Substitutions in a minibinder against an Enterococcus RidA family protein

The target is a RidA family protein from Enterococcus.

Target sequence: MKPFSSYRILGDSVHVSGQLPMNSKGEVDNTLSVYEQVIAELRQIEAVATELSVGKNQIIKTNVFITDLEKLSEVNKAYLDFFPEIRPARSAFGVTSLVGNVAVEIDAIIDLKKVKEES

Starting binder sequence: SNNFDLLERIADSDDIRAVVKLLFKIARDAQDYGEEGERYVRKARALLAEALQSDDEAEKRRLLNEAIKLAQEFRRKLEAAGISPASQ

In silico complex, binder last:
């Protein structure tokens, strides 16, 4: 039994637990660059969205926890590559350390509500 | 065929994740059907959220069966109104 949920749903909002960068075996991989860690984690968050039958454009908010703020440019590049059109709101925080000695952890809010196409 | 037909085929499946994903897809699409759709969406998402939070497999299955029944009722309302459910 895990001491927390992978995600919880409140109304139309999905609150996704912090992601660590996983390899194809489901193991934490702290050897990845910051860019690669962010991409892996965003793909994991997108998988949650897909499981709930929505897409990456419904990821409306992320928090980024990073051990080295000097590498924020790699986070920014990963976000521009992963979100070419619509990007989530974002906060970025410098922290002392992260589980698994990873460089980056990312949590998210996914909106299940279908938005009207007004513009 | 449409997502309601698929739901009927997999309703009794042990693959709970597939059933959950399909029910969320039906709810997503139901948002386009006015007040009736919105009422269905609220009820369906509440059942699904409760099912996903349950650690009890029997309770989870009961809640999913209730969500399936609700989807079938919604389908009948659409059909009575002359609306063809969306494909895929």
């Amino acid at each position: 039994m895990k001491p927390f949920s992978s995600y919880r749903i409140l109304g139309d909002s999905v609150h996704v637990s912090g992601q660590l960068p996983m390899n194809s075996k489901g193991e934490v991989d702290n050897t990845l660059s910051v860019y690669e860690q962010v991409i892996a984690e965003l793909r994991q968050i997108e998988a949650v969205a897909t499981e709930l039958s929505v897409g990456k454009n419904q990821i409306i908010k992320t928090n980024v926890f990073i051990t080295d703020l000097e590498k924020l440019s790699e986070v920014n590049k990963a976000y521009l590559d992963f979100f070419p059109e619509i990007r989530p709101a974002r906060s970025a925080f410098g922290v002392t350390s992260l589980v698994g000695n990873v460089a980056v952890e990312i949590d998210a809010i996914i909106d299940l509500k279908k938005v009207k196409e007004e513009s | 065929s449409n997502n309601f037909d698929l739901l009927e085929r997999i309703a009794d499946s042990d693959d709970i994740r597939a059933v959950v994903k399909l029910l969320f897809k039906i709810a997503r699409d139901a948002q386009d059907y006015g007040e009736e759709g919105e009422r269905y969406v609220r009820k369906a998402r509440a059942l699904l959220a409760e099912a996903l939070q349950s650690d009890d497999e029997a309770e989870k299955r009961r809640l999913l069966n209730e969500a399936i029944k609700l989807a079938q009722e919604f389908r009948r309302k659409l059909e009575a109104a002359g609306i063809s459910p969306a494909s895929q």

All structures and effects on binding described here are predicted by computer, not measured in the laboratory.

The first variant carries Q72E+A81R, both in the binder's fourth helix. The starting design has no reliable placement on the target, so neither old residue has known contacts. The pair is predicted to be harmful. The variant cannot be placed reliably either, so no contact explains the result, and the starting sequence remains the working design.

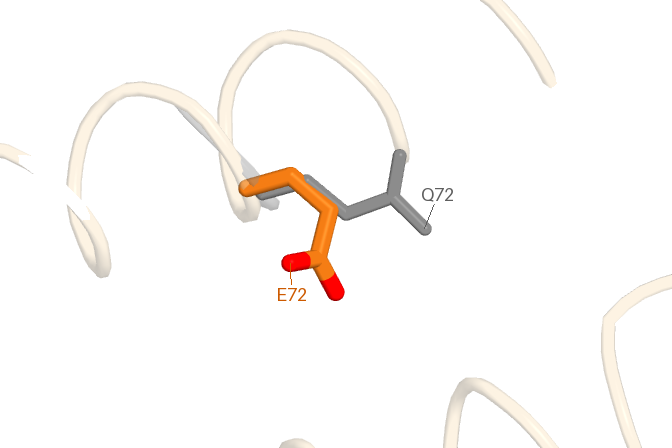
Q72E, with no target residue near enough to draw; in the close-ups, old side chains are gray, new ones orange and target residues blue. Each close-up shows one of several predicted models, with close polar atoms joined by dashes; only those that persist from model to model count as bonds in the text.

K21V+F24L replaces a lysine and a phenylalanine in the binder's second helix, neither with an established partner. Predicted affinity stays about level. Two smaller, nonpolar side chains leave the binding position unresolved, and the pair is not kept.

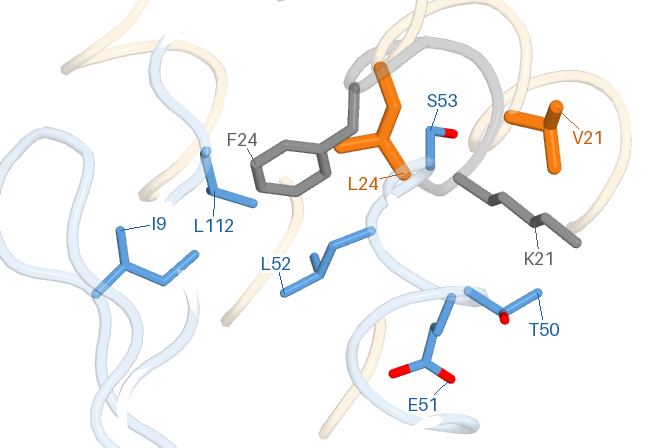
K21V+F24L, with target I9, E51, L52, S53 and L112.

A49G+A51V changes two third-helix alanines whose contacts are unknown. This is predicted to destabilize the complex, and no dependable pose appears. Glycine and valine both favor helices less than alanine does, which may contribute. The alanines stay.

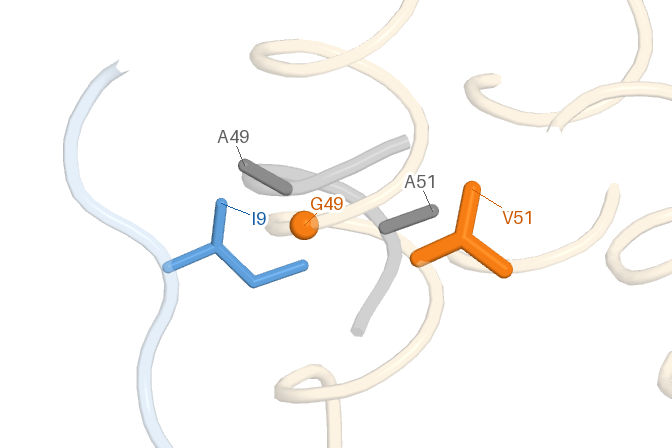
A49G+A51V, with target I9.

R45E reverses a charge in the binder's third helix, where the arginine has no assigned partner. Predicted affinity falls, so R45 stays. With both placements uncertain, the loss cannot be traced to a particular charge pair.

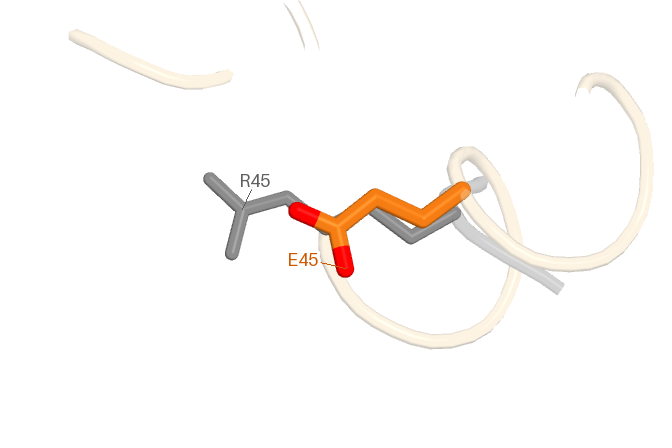
R45E, with no target residue near enough to draw.

R28K+L52F swaps one positive residue for another in the second helix and enlarges a hydrophobic residue in the third. Neither original has trustworthy contacts. The combination is predicted to be harmful and is dropped. The pose is still uncertain, and the two effects cannot be separated.

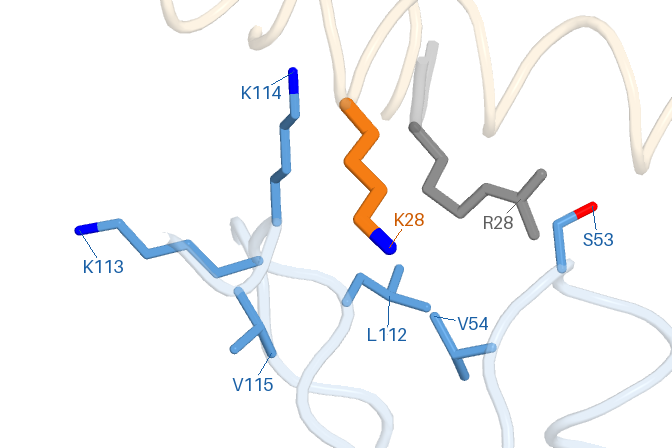
R28K, with target S53, V54 and L112 through V115.

K25S+A49I shortens a second-helix lysine and puts a branched hydrophobic group on the third helix, again at positions without known partners. Predicted affinity drops, and the working design is unchanged. No defined interface forms to suggest a reason.

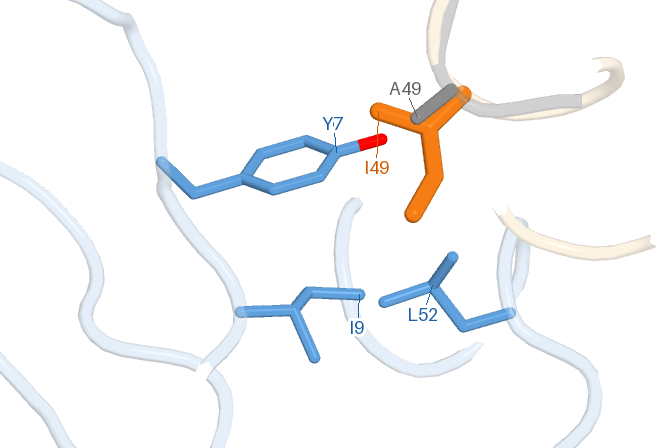
A49I, with target Y7, I9 and L52.

K21R keeps the positive charge of the binder's lysine, whose contacts are undetermined, but spreads it over a guanidinium group. The substitution is predicted to be harmless, though no real help. The binder still finds no settled position, and K21 is retained.

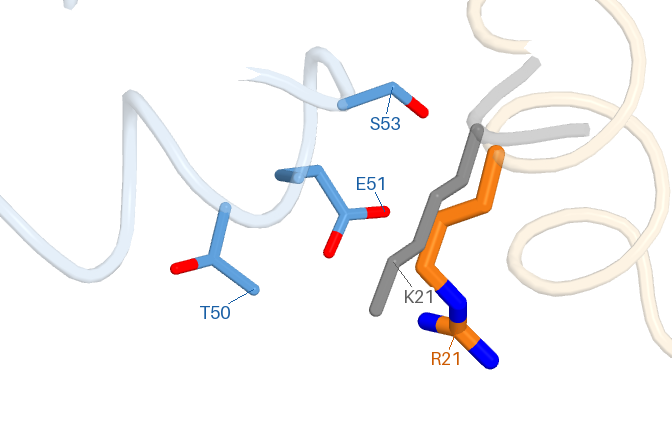
K21R, with target T50, E51 and S53.

Q53H replaces a flexible amide in the binder's third helix, with no known partner, by an imidazole ring. It is predicted to destabilize the complex and is set aside. There are no reliable new contacts to show why.

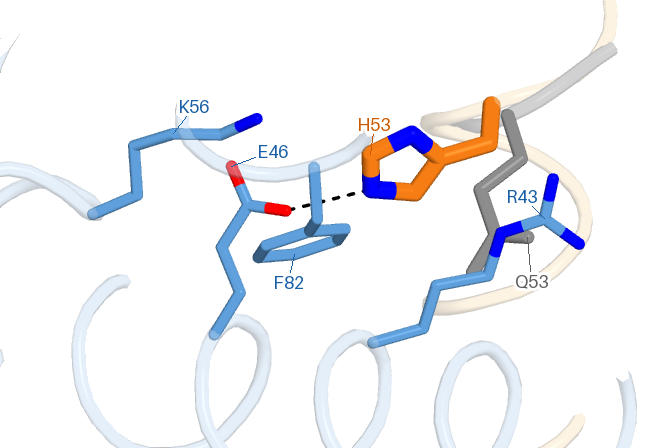
Q53H, with target R43, E46, K56 and F82.

D32E+Q53M lengthens an acid in the second helix and makes binder position 53 nonpolar. Contacts for both old residues are unknown. Predicted affinity falls, and the pose stays unresolved. Both variants that remove Q53 have fared worse, but here D32E could also be responsible. Neither substitution is kept.

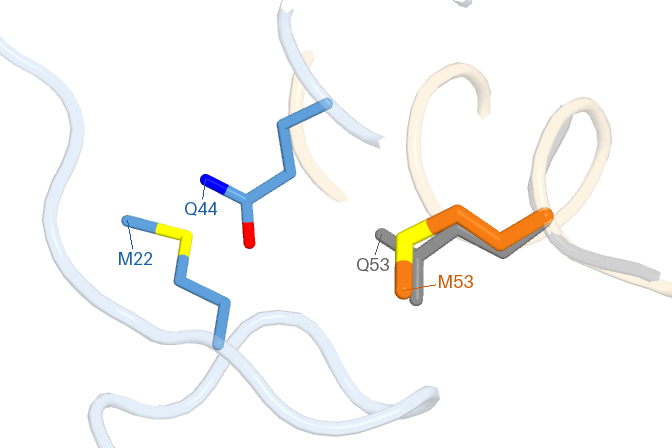
Q53M, with target M22 and Q44.

K21L exchanges the binder's lysine, still without an assigned partner, for leucine. This is predicted to be harmful, so the lysine stays. No credible pose emerges. Arginine's tolerance might suggest a preference for positive charge, but valine was also tolerated alongside F24L, so charge alone is an incomplete explanation.

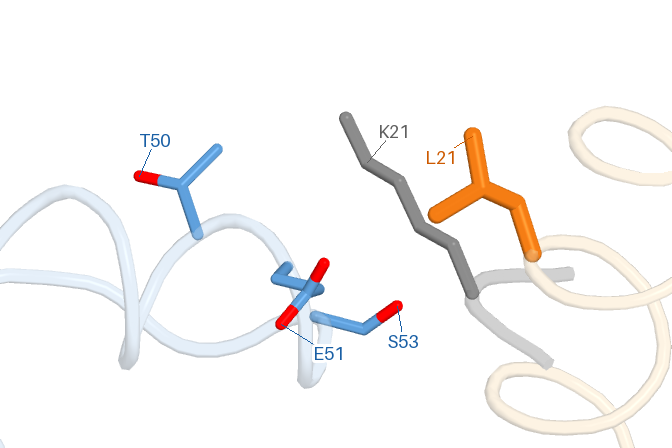
K21L, with target T50, E51 and S53.

K21V+D55E combines the valine with a longer acid in the loop after the binder's third helix. Neither old residue has dependable contacts. The pair is predicted to destabilize the complex and is discarded. Its placement is too uncertain to show which substitution matters.

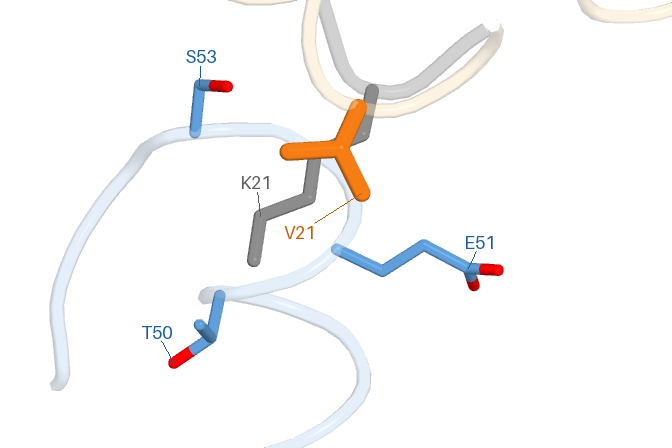
K21V, with target T50, E51 and S53.

Q31M replaces a second-helix glutamine of unknown contacts with a nonpolar side chain of similar length. Predicted affinity declines, and Q31 remains. The amide's ability to form hydrogen bonds may matter, although the unresolved pose cannot confirm this.

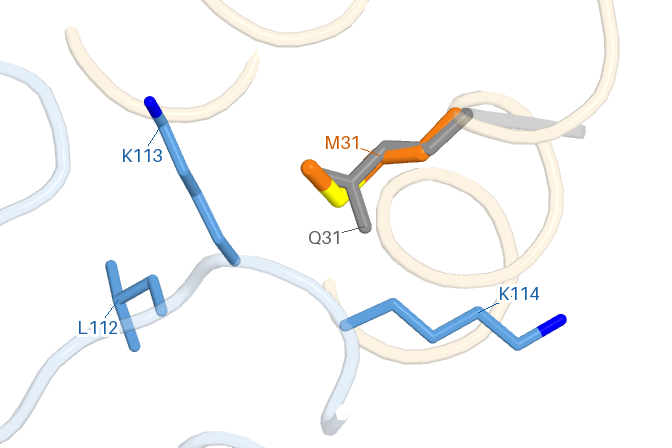
Q31M, with target L112, K113 and K114.

A49D+D55E adds an acid to the binder's third helix and lengthens the one in the following loop. Neither old residue has an established partner. The pair is predicted to stabilize the complex greatly, and it becomes the working design.

The binder now has a well-defined position. Its D49 forms a salt bridge with target R8, hydrogen bonds to the backbone of target I9 and rests against that residue, while its E55 lies against target M1. An exposed strand can offer backbone groups to a short polar side chain, and a neighboring arginine makes a carboxylate especially suitable. Aspartate plausibly fixes the binder in place by using both, which neither glycine nor isoleucine could do with a side chain. D55E brought no gain when paired with K21V, which also points toward D49. Neither substitution is tested alone, however, so the credit belongs to the pair.

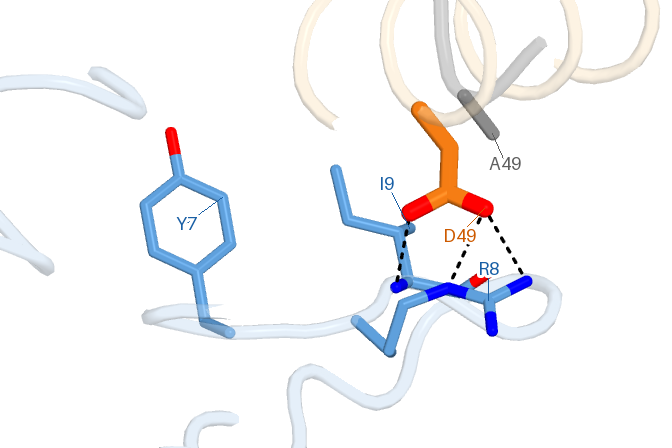
A49D, with target Y7, R8 and I9.

R17Q+Q31D alters the second helix of this new working design. Binder R17 only grazes target E51, whereas binder Q31 hydrogen bonds to the backbone of target L112 and K114 and lies against K114. Predicted affinity falls, and the pair is not carried forward.

Q17 has no persistent contact, and D31 just brushes target K113 and K114. Nearby, binder R28 shifts its packing from target S53 to K114, binder D32 stops packing against K114, and binder K21 gains a backbone hydrogen bond with S53. An acid beside two lysines looks attractive, but aspartate is shorter than glutamine and cannot donate hydrogen bonds as an amide does. Losing those bonds is a likely cause, consistent with methionine's earlier result, though R17Q may contribute.

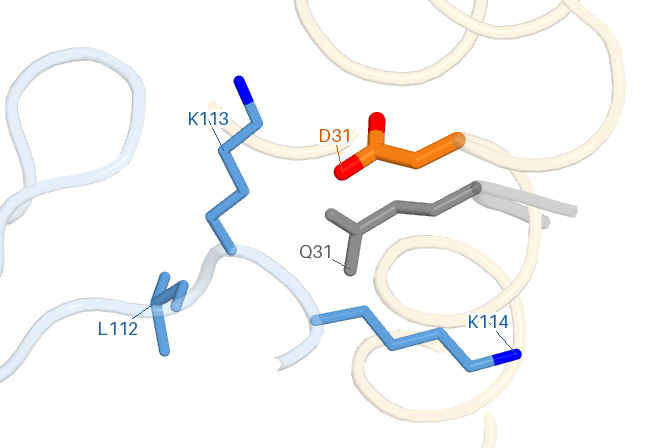
Q31D, with target L112, K113 and K114.

R28Y changes a second-helix arginine that lies against target S53 and hydrogen bonds to its backbone. Predicted affinity rises sharply, and Y28 joins D49 and E55 in the working design.

The tyrosine gives up the hydrogen bond but packs against target S53, V54 and K114, spanning two loops. Its broad, rigid ring probably covers the valine and the lysine's hydrocarbon stem better than a flexible charged chain does. It also removes a positive charge near K114, a charge that the earlier R28K preserved. Because this substitution is made alone, the gain can be assigned to it.

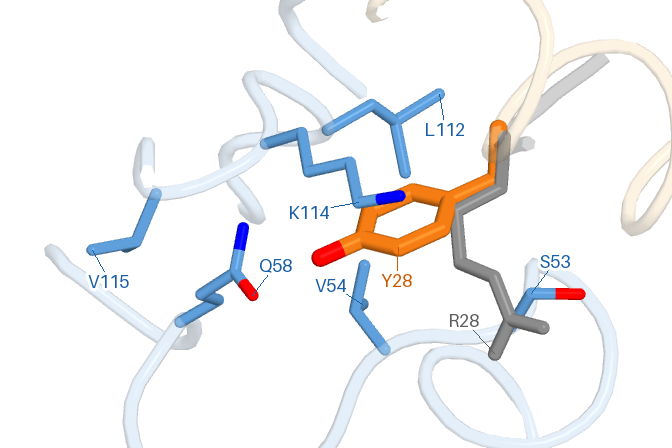
R28Y, with target S53, V54, Q58, L112, K114 and V115.

D32V acts one helical turn further along, where the binder's aspartate rests against target K114 and forms a salt bridge with it. The substitution is predicted to be very harmful, and D32 is kept. The binder no longer has a reliable placement at all. Valine cannot pair with the lysine's charge and is less suited to a helix than many residues, so the salt bridge probably helps anchor this end of the interface. An acid here is no guarantee, since the earlier D32E+Q53M kept the charge and still fared worse than the start.

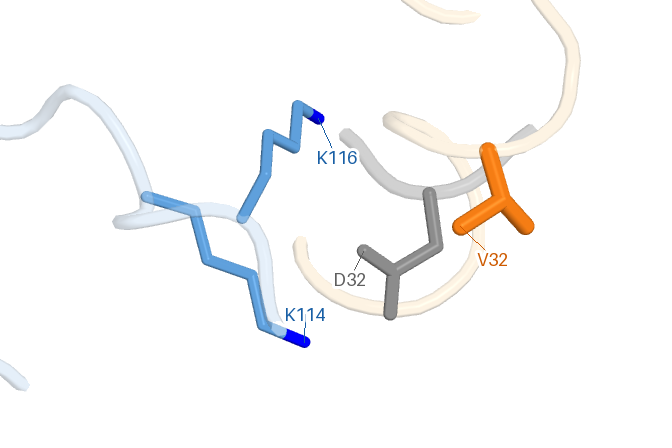
D32V, with the variant overlaid on the earlier pose beside target K114 and K116.

Y28E+E55F changes the binder tyrosine that covers target S53, V54 and K114, together with the loop glutamate that touches target M1. The pair is predicted to destabilize the complex severely and is rejected. The defined pose disappears. Glutamate might seem a good partner for K114, but it lacks the ring's packing surface and adds a charge near binder D29 and D32. That is a plausible cause, although the bulky phenylalanine at position 55 could share the blame.

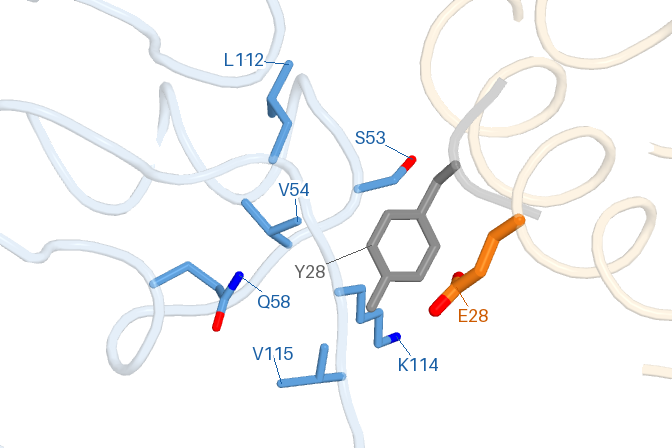
Y28E, with target S53, V54, Q58, L112, K114 and V115.

The best design overall is the starting binder with R28Y+A49D+D55E. It has a confidently modelled interface and is predicted to bind far better than the start.

Final binder sequence: SNNFDLLERIADSDDIRAVVKLLFKIAYDAQDYGEEGERYVRKARALLDEALQSEDEAEKRRLLNEAIKLAQEFRRKLEAAGISPASQ

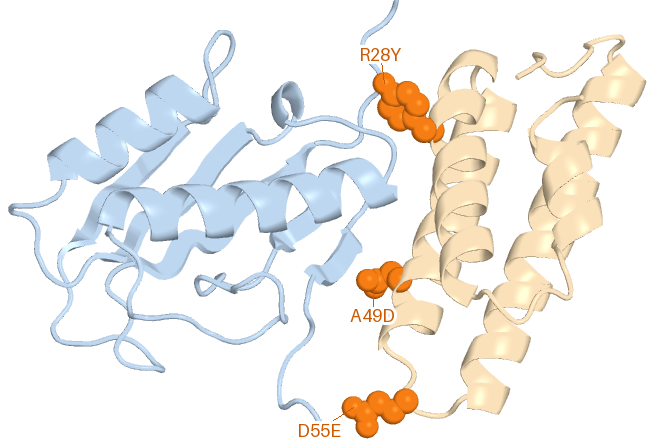
The final complex, with the target pale blue, the binder pale orange and the substituted side chains as orange spheres.

Against this target, the predictions favor a binder that engages two regions. At the target's N-terminal segment, they favor a short acid at binder position 49 to meet R8 and the backbone of I9, accompanied by glutamate at 55 against M1. Around these, binder Q53 hydrogen bonds to target S5, binder R45 forms a salt bridge with target D12, binder L52 packs against target Y7, and binder F24 against target I9 and L52. These supporting contacts are modelled, but none is tested by substitution in a well-placed design.

At the target loops holding S53 and K114, the predictions favor an aromatic ring at binder position 28, an amide at 31 that reaches the backbone of L112 and K114, and aspartate at 32, which shares the charge of K114 with binder D29. They disfavor a nonpolar residue at 32 and, less certainly because other substitutions came with them, acids at 28 or 31 and an aromatic residue at 55. A nearby target lysine is not reason enough to add an acid: the favored design pairs charges while preserving packing and backbone hydrogen bonds.